Client: The target is flagellin N-methylase, a bacterial enzyme, and the binder is a 70-residue miniprotein.

Target sequence: MMLKSGFDFGFDPGACADCGGRCCRGDSGYIWVNQREIQSIIRFLGANPIDFMEACIRRVDNRLSIGERQVGTGFQCVFLEMTPKARCRIYPVRPMQCRTFPFWDRYRNRPPKDECSGIREPA

Starting design: NRTIEELAILGEPFPPQNSEKTKRVVRKVRKSPDPRKFLEDFAKERGFDEEIKNTLIKHFEKKGIVPPKN

A model of the two together, with the target as the first chain:
Amino acid sequence: MMLKSGFDFGFDPGACADCGGRCCRGDSGYIWVNQREIQSIIRFLGANPIDFMEACIRRVDNRLSIGERQVGTGFQCVFLEMTPKARCRIYPVRPMQCRTFPFWDRYRNRPPKDECSGIREPA
Amino acid sequence: NRTIEELAILGEPFPPQNSEKTKRVVRKVRKSPDPRKFLEDFAKERGFDEEIKNTLIKHFEKKGIVPPKN
């Protein structure tokens, strides 16, 4: 179980195996990435950068975000695969924003239980 | 234990390869008198950093579209 100072909950990353990708779907949002993170993902996928930028990255003002696609009334990260089982296709190289979830400042006193099945009570 | 299905899933291309944008770039590179410089300028126009630029050029070298550096 992972703990972070200033948070009133713990996180079990083992829960991600059976989570169903809750943090990767829902309302439209942004997963901010820098070019180092983009290169790590390109290298992991063995992708051509032109195809990668076209399919996986959107520019929002002067920032870059991982893309999403609309599925029904919600949105999914382009790297969420639901079949045969929900998984992040880039989990080992996921951006820092995804690596630090659920320990974001806005959750210090309100753990994101609806978006993360790994939330645990601290010992 | 990885299975053949797991390896096939992990090996399936994503993003989709050979987009129309990539095809257009390939045609322009093939027509360029200096294919490597063309890709360097292309990367600069898109704001690619050095590592992404080198990955792009290496990809085109492996496809035989850009000759290897001497």

How does the design sit?

Consultant: The binder's Lys21, Val25, Phe42, Leu56 and Phe60 gather around target Ile50. A binder loop lays Phe14 and Pro15 near target Cys56, while the binder's Asn18, Ser19 and Thr22 hydrogen-bond to target Asp51. The binder's fourth helix runs past target Gln35, Gln39, Pro49 and Asn48. All structures and outcomes here are computed from models of the interface, not measured. Each candidate edits the parent, meaning the best binder design so far, and is compared with it.

Client: Binder Leu56 rests against target Pro49 and Ile50. What's the binding verdict on Leu56 to Tyr?

Consultant: Unfavorable: much weaker predicted binding. No reliable pose emerges, so new contacts can't be read. The larger, more polar ring probably overfills a snug hydrophobic site.

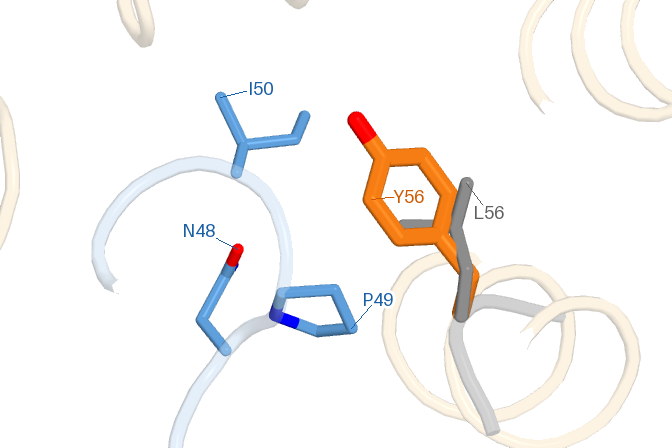
Leu56 to Tyr beside target Asn48, Pro49 and Ile50, with the old side chain gray, the new one orange and target residues blue. In every panel, a dashed line is a polar contact in that particular model; a bond that most other predictions lack is treated as absent in the text.

Client: Binder Val25 also touches target Ile50. Does Val25 to Leu do anything to binding at all?

Consultant: Yes, it is predicted to weaken it greatly, and the placement becomes uncertain. Leucine is just as greasy but longer, so space may be tight here.

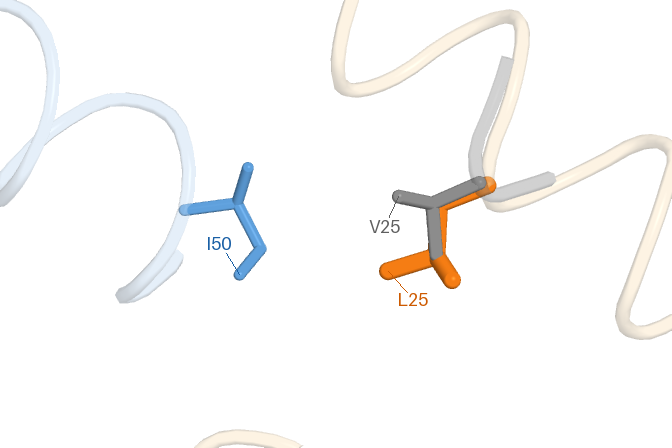
Val25 to Leu beside target Ile50.

Client: Back to Leu56, against target Pro49 and Ile50. Is the Leu56 to Val candidate a poorer binder than the parent?

Consultant: Yes, a far poorer one in the prediction, again without a dependable pose. Valine may fall short where tyrosine crowds, which suggests that the site suits leucine's size and shape.

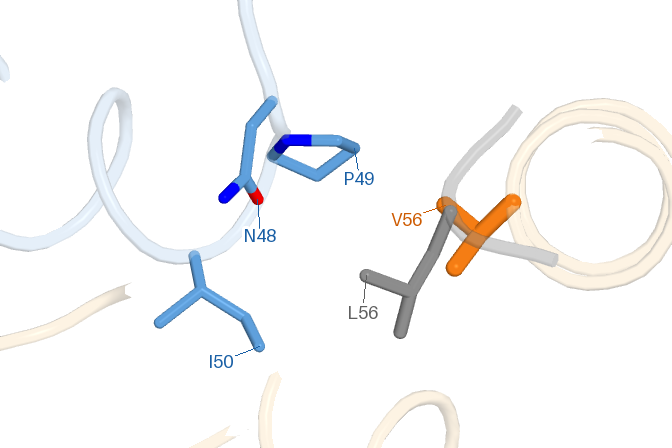
Leu56 to Val, overlaid on the parent's pose, with target Asn48, Pro49 and Ile50.

Client: Binder His59 lies against target Asn48. Does His59 to Asp leave binding intact?

Consultant: Yes, and it improves predicted binding, so this becomes the parent. Asp59 keeps the contact and adds a hydrogen bond to target Asn48, though binder Phe60 eases away from target Ile50. A short carboxylate is a good acceptor for an asparagine amide, which probably explains the gain.

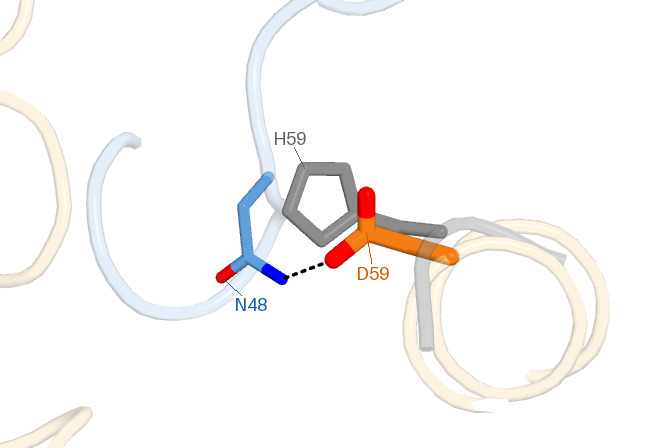
His59 to Asp beside target Asn48.

Client: Binder Glu51 touches target Gln39. How does Glu51 to Tyr fare against the parent?

Consultant: It fares worse in the prediction. The tyrosine reaches target Gln35, Arg36 and Gln39, with a backbone hydrogen bond to the last. However, binder Phe14 loses target Arg89, and binder Ile52 loses target Pro49. The ring may win its contacts at the expense of the fit elsewhere.

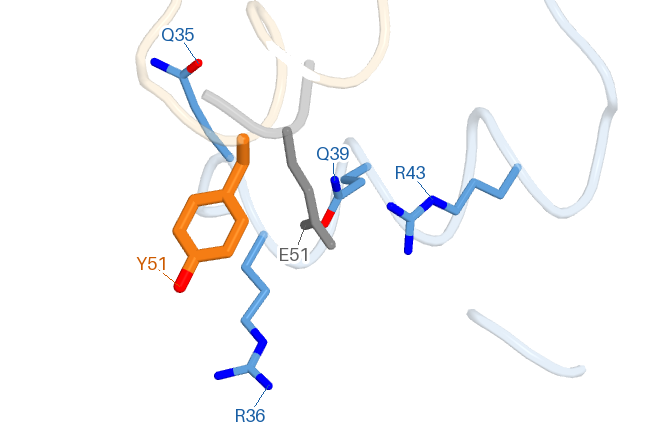
Glu51 to Tyr among target Gln35, Arg36, Gln39 and Arg43.

Client: Binder Lys21 leans on target Ile50 and forms a salt bridge with target Glu54. Should Lys21 to Met be considered a gain-of-binding edit?

Consultant: Yes, it gains predicted binding and is carried forward. Methionine gives up the salt bridge but lies against both target residues. An uncharged, flexible chain likely suits the edge of the hydrophobic cluster better than a charged one.

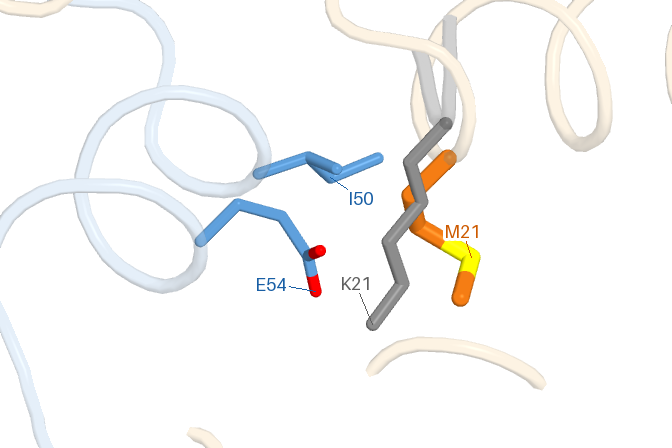
Lys21 to Met beside target Ile50 and Glu54.

Client: Binder Pro16 only grazes target Asp51 and Ala55. What's the verdict on Pro16 to Tyr?

Consultant: Unfavorable: far weaker modelled binding, with no trustworthy pose. Such light contacts don't explain that. Proline restricts the backbone, so it may hold the binder's loop in shape.

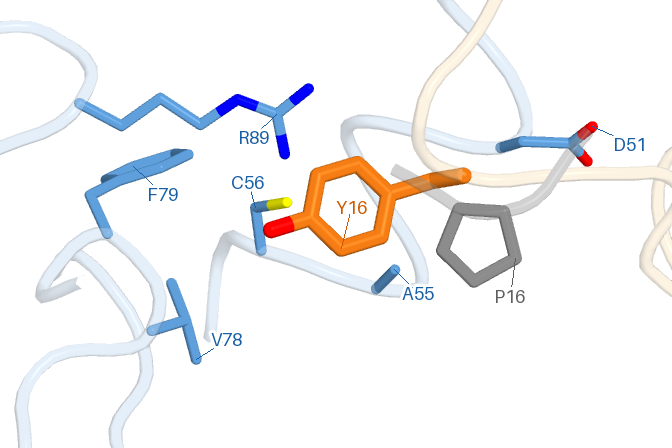
Pro16 to Tyr with target Asp51, Ala55, Cys56, Val78, Phe79 and Arg89.

Client: At that same light contact with target Asp51 and Ala55, does Pro16 to Glu do anything to binding?

Consultant: Yes, it sharply weakens predicted binding, and the pose is again unresolved. Repulsion from target Asp51 could contribute, but losing proline's rigidity would account for both the tyrosine and the glutamate.

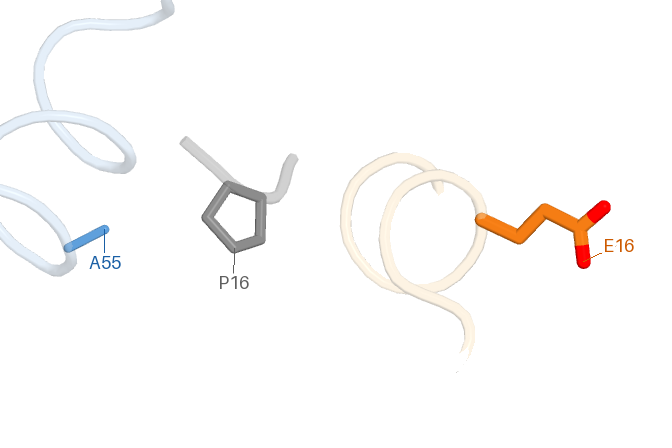
Pro16 to Glu, overlaid on the parent's pose, near target Ala55.

Client: Binder Ser19 hydrogen-bonds to target Asp51 through both backbone and side chain. Is Ser19 to Ala a poorer binder than the parent?

Consultant: Yes, it is predicted to be much poorer. The binder adopts a different pose, where Ala19 merely brushes target Glu54. The serine hydroxyl seems to help anchor the loop on the target's carboxylate, which a methyl group cannot do.

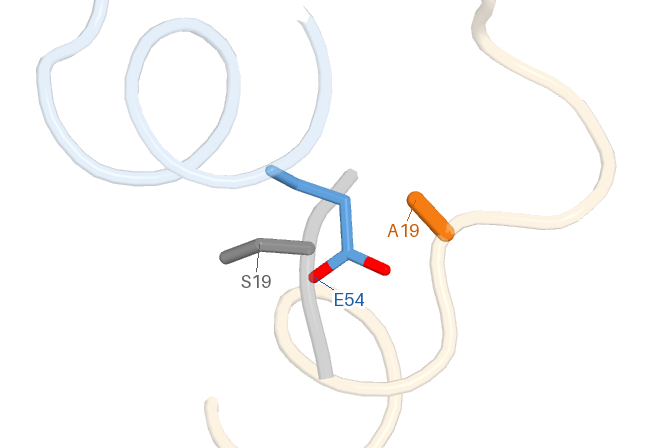
Ser19 to Ala near target Glu54, with the parent overlaid on the new pose.

Client: Binder Met21 lies against target Ile50 and Glu54. Does Met21 to Arg leave binding intact?

Consultant: No, it impairs predicted binding. Arginine keeps both contacts and restores the salt bridge. Binder Ser19 also gains a hydrogen bond to target Glu54, while binder Asp59 sits less closely against target Asn48. With methionine ahead of both lysine and arginine, nonpolar cover appears to matter more here than pairing charges.

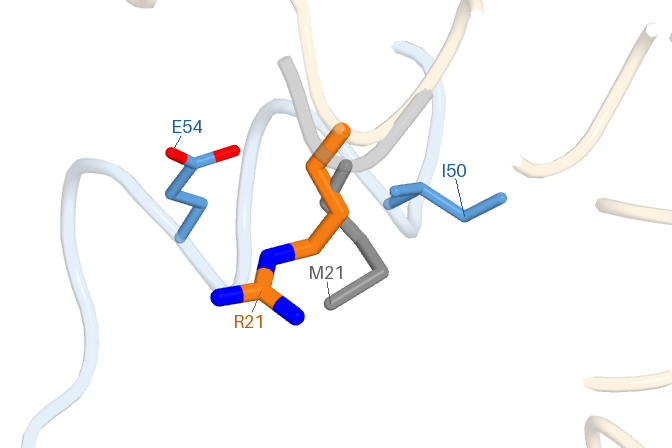
Met21 to Arg beside target Ile50 and Glu54.

Client: Binder Asp49 touches target Gln35 and makes a backbone hydrogen bond to it, while binder Lys63 skims target Asn48. How does Asp49 to Asn with Lys63 to Leu fare?

Consultant: It fares far worse in the model. Asn49 keeps the same contacts, but Leu63 has no lasting one. Binder Asp59 loses its hold on target Asn48, and binder Leu56 loses target Pro49. That end of the helix seems to loosen, though neither edit can be blamed alone.

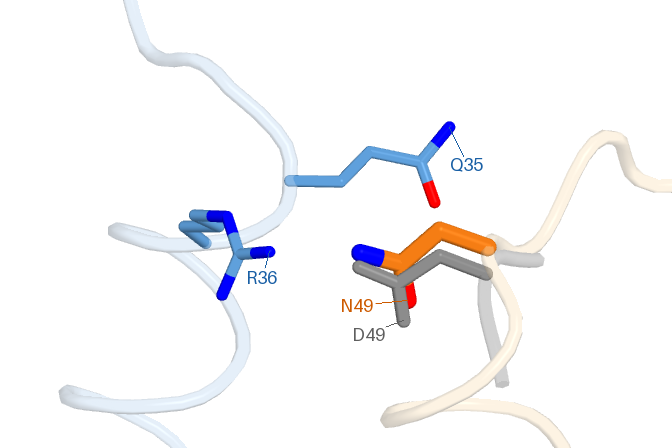
Asp49 to Asn beside target Gln35 and Arg36.

Client: Binder Arg46 is in faint contact with target Glu54 and Arg59, and binder Phe48 rests on target Met53. Is Arg46 to Ile with Phe48 to Leu a gain-of-binding candidate?

Consultant: No, it loses a great deal of predicted binding and has no settled pose. Leucine may cover target Met53 less well than a ring, but the arginine's removal could matter too.

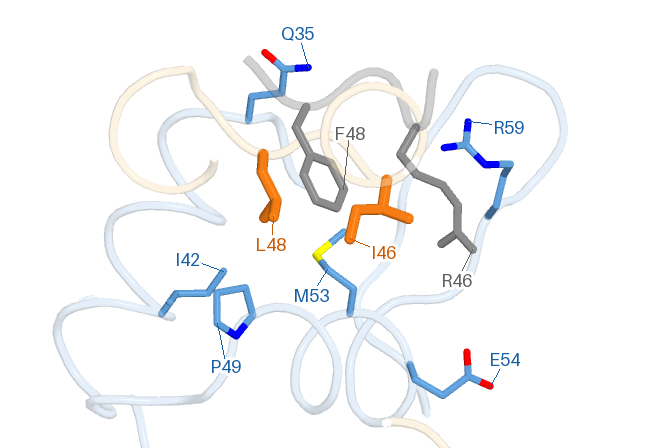
Arg46 to Ile and Phe48 to Leu with target Gln35, Ile42, Pro49, Met53, Glu54 and Arg59.

Client: Binder Phe14 nestles among target Cys56, Val78, Phe79 and Arg89, and binder Phe60 now only brushes target Asn48 and Ile50. What's the verdict on Phe14 to Met with Phe60 to Tyr?

Consultant: Unfavorable: weaker predicted binding, in a different pose. Tyr60 touches target Ile50, but Met14 leaves the patch for target Arg59. That patch may want an aromatic ring, although the two edits can't be separated.

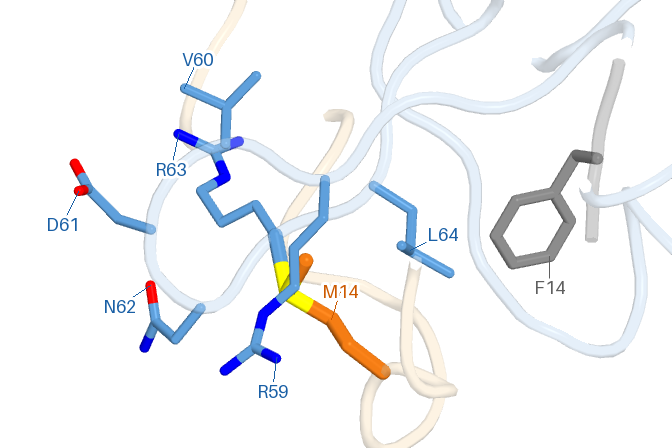
Phe14 to Met near target Arg59 through Leu64, with the parent overlaid on the new pose.

Client: Given its faint contact with target Asn48 and Ile50, does Phe60 to Ala do anything to binding at all?

Consultant: Yes, it severely weakens computed binding and leaves the pose in doubt. Its direct contacts don't account for that. The ring may brace the binder's own core behind the interface.

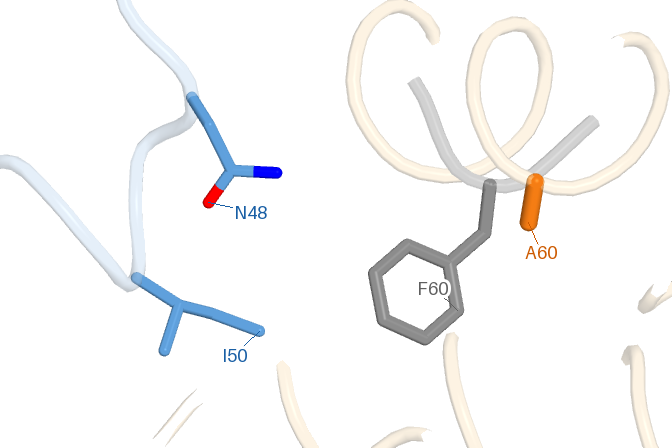
Phe60 to Ala beside target Asn48 and Ile50.

Client: Binder Glu12 has no consistent target contact, and Pro16 still grazes target Asp51 and Ala55. Is Glu12 to Lys with Pro16 to Asp a poorer binder than the parent?

Consultant: Yes, far poorer by prediction, with no credible pose. That fits the other proline replacements, though the charge reversal at binder position 12 may contribute.

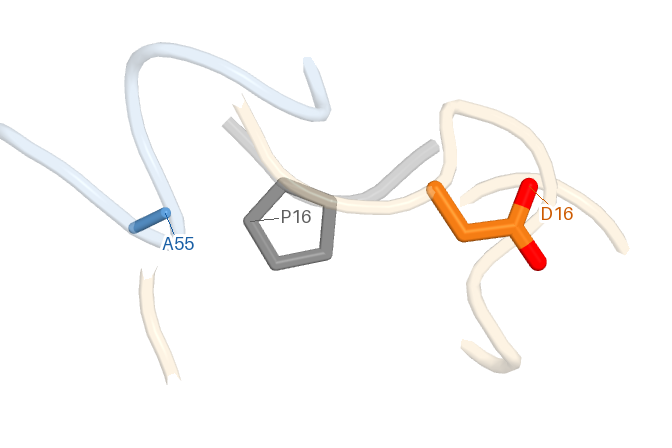
Pro16 to Asp, overlaid on the parent's pose, near target Ala55.

Client: Binder Glu5 makes no stable target contact, and Phe48 rests on target Met53. Does Glu5 to Asp with Phe48 to Trp leave binding intact?

Consultant: Yes, and it improves predicted binding, making this the parent. Asp5 forms a salt bridge with target Arg69, touches target Glu81 and Met82, and hydrogen-bonds to the backbone of target Met82 and Thr83 and to the latter's side chain. Trp48 spans target Pro49, Ile50 and Met53. Binder Ile4 also gains target Glu81 and Arg89, and binder Ile52 gains target Met53. A new polar foothold and a broader ring are both plausible causes, so neither gets sole credit.

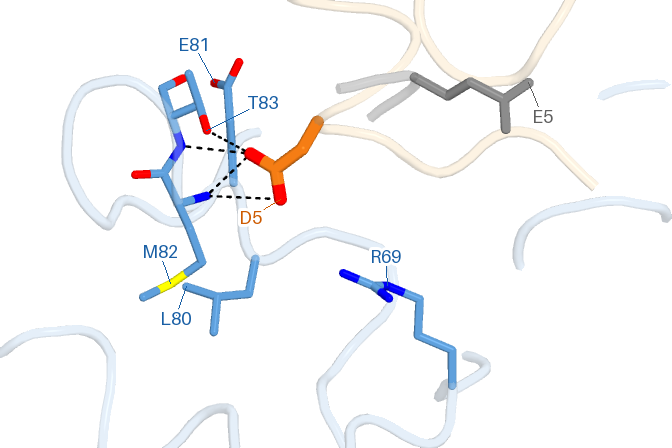
Glu5 to Asp with target Arg69 and Leu80 through Thr83, the parent overlaid on the new pose.

Client: So Asp5 holds target Arg69 and the loop around target Met82, while Trp48 covers target Pro49, Ile50 and Met53. How does Asp5 to Glu with Trp48 to Leu fare?

Consultant: It is predicted to fare much worse. Glu5 hardly reaches target Arg69, and Leu48 keeps only target Pro49. The pose shifts, rearranging backbone hydrogen bonds to target Gln35 and Gln39. Glutamate may be too long and leucine too small, but again their effects are entangled.

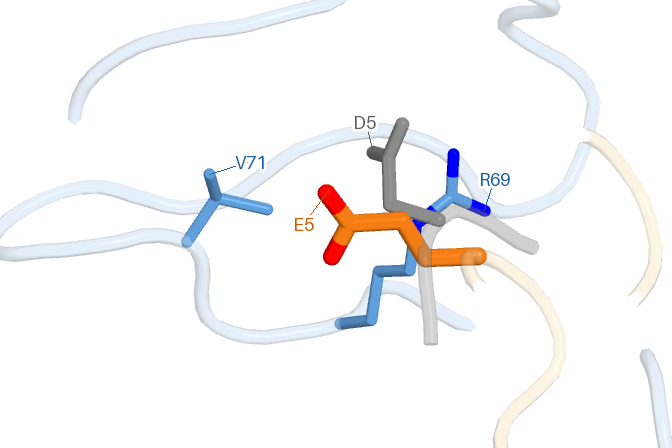
Asp5 to Glu near target Arg69 and Val71, with the parent overlaid on the new pose.

Client: Binder Ile52 sits among target Gln35, Ile38, Gln39, Pro49 and Met53. Should Ile52 to Gln be considered a gain-of-binding edit?

Consultant: No, it loses predicted binding heavily. Glutamine only skims target Gln35 and Met53. Binder Thr3 and Ile4 also lose contacts, though binder Phe14 regains target Arg89. A polar amide is probably a poor filler for this largely hydrophobic hollow.

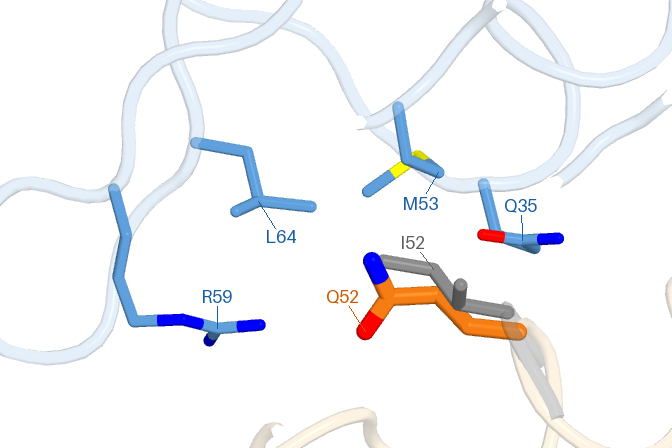
Ile52 to Gln with target Gln35, Met53, Arg59 and Leu64, the parent overlaid on the new pose.

Client: Which design is best overall?

Consultant: The one carrying His59 to Asp, Lys21 to Met, Glu5 to Asp and Phe48 to Trp. It is predicted to bind far better than the start, with a confidently modelled interface.

Final design: NRTIDELAILGEPFPPQNSEMTKRVVRKVRKSPDPRKFLEDFAKERGWDEEIKNTLIKDFEKKGIVPPKN

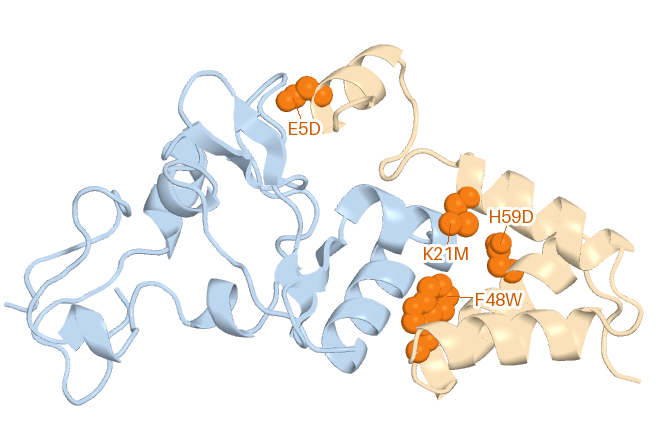
The final complex, with the target pale blue, the binder pale orange and side chains that differ from the start as orange spheres.

Client: What does this target want from a binder?

Consultant: The predictions favor closely fitted hydrophobic side chains around target Pro49, Ile50 and Met53: the binder's Val25, Ile52 and Leu56, with uncharged Met21 at the edge. They favor short polar partners nearby, binder Ser19 for target Asp51 and binder Asp59 for target Asn48. Binder Asp5, facing target Arg69 and Thr83, and the broad ring of Trp48 are favored as a pair. Less certainly, binder position 14 suits an aromatic ring against target Val78 and Phe79.

They argue against resizing the binder's Val25 or Leu56, making position 52 polar, putting tyrosine at 51, or trading Met21 for a salt bridge. They also favor keeping the binder's Pro16 and the ring at position 60, which hardly touch the target but may shape the surface that does.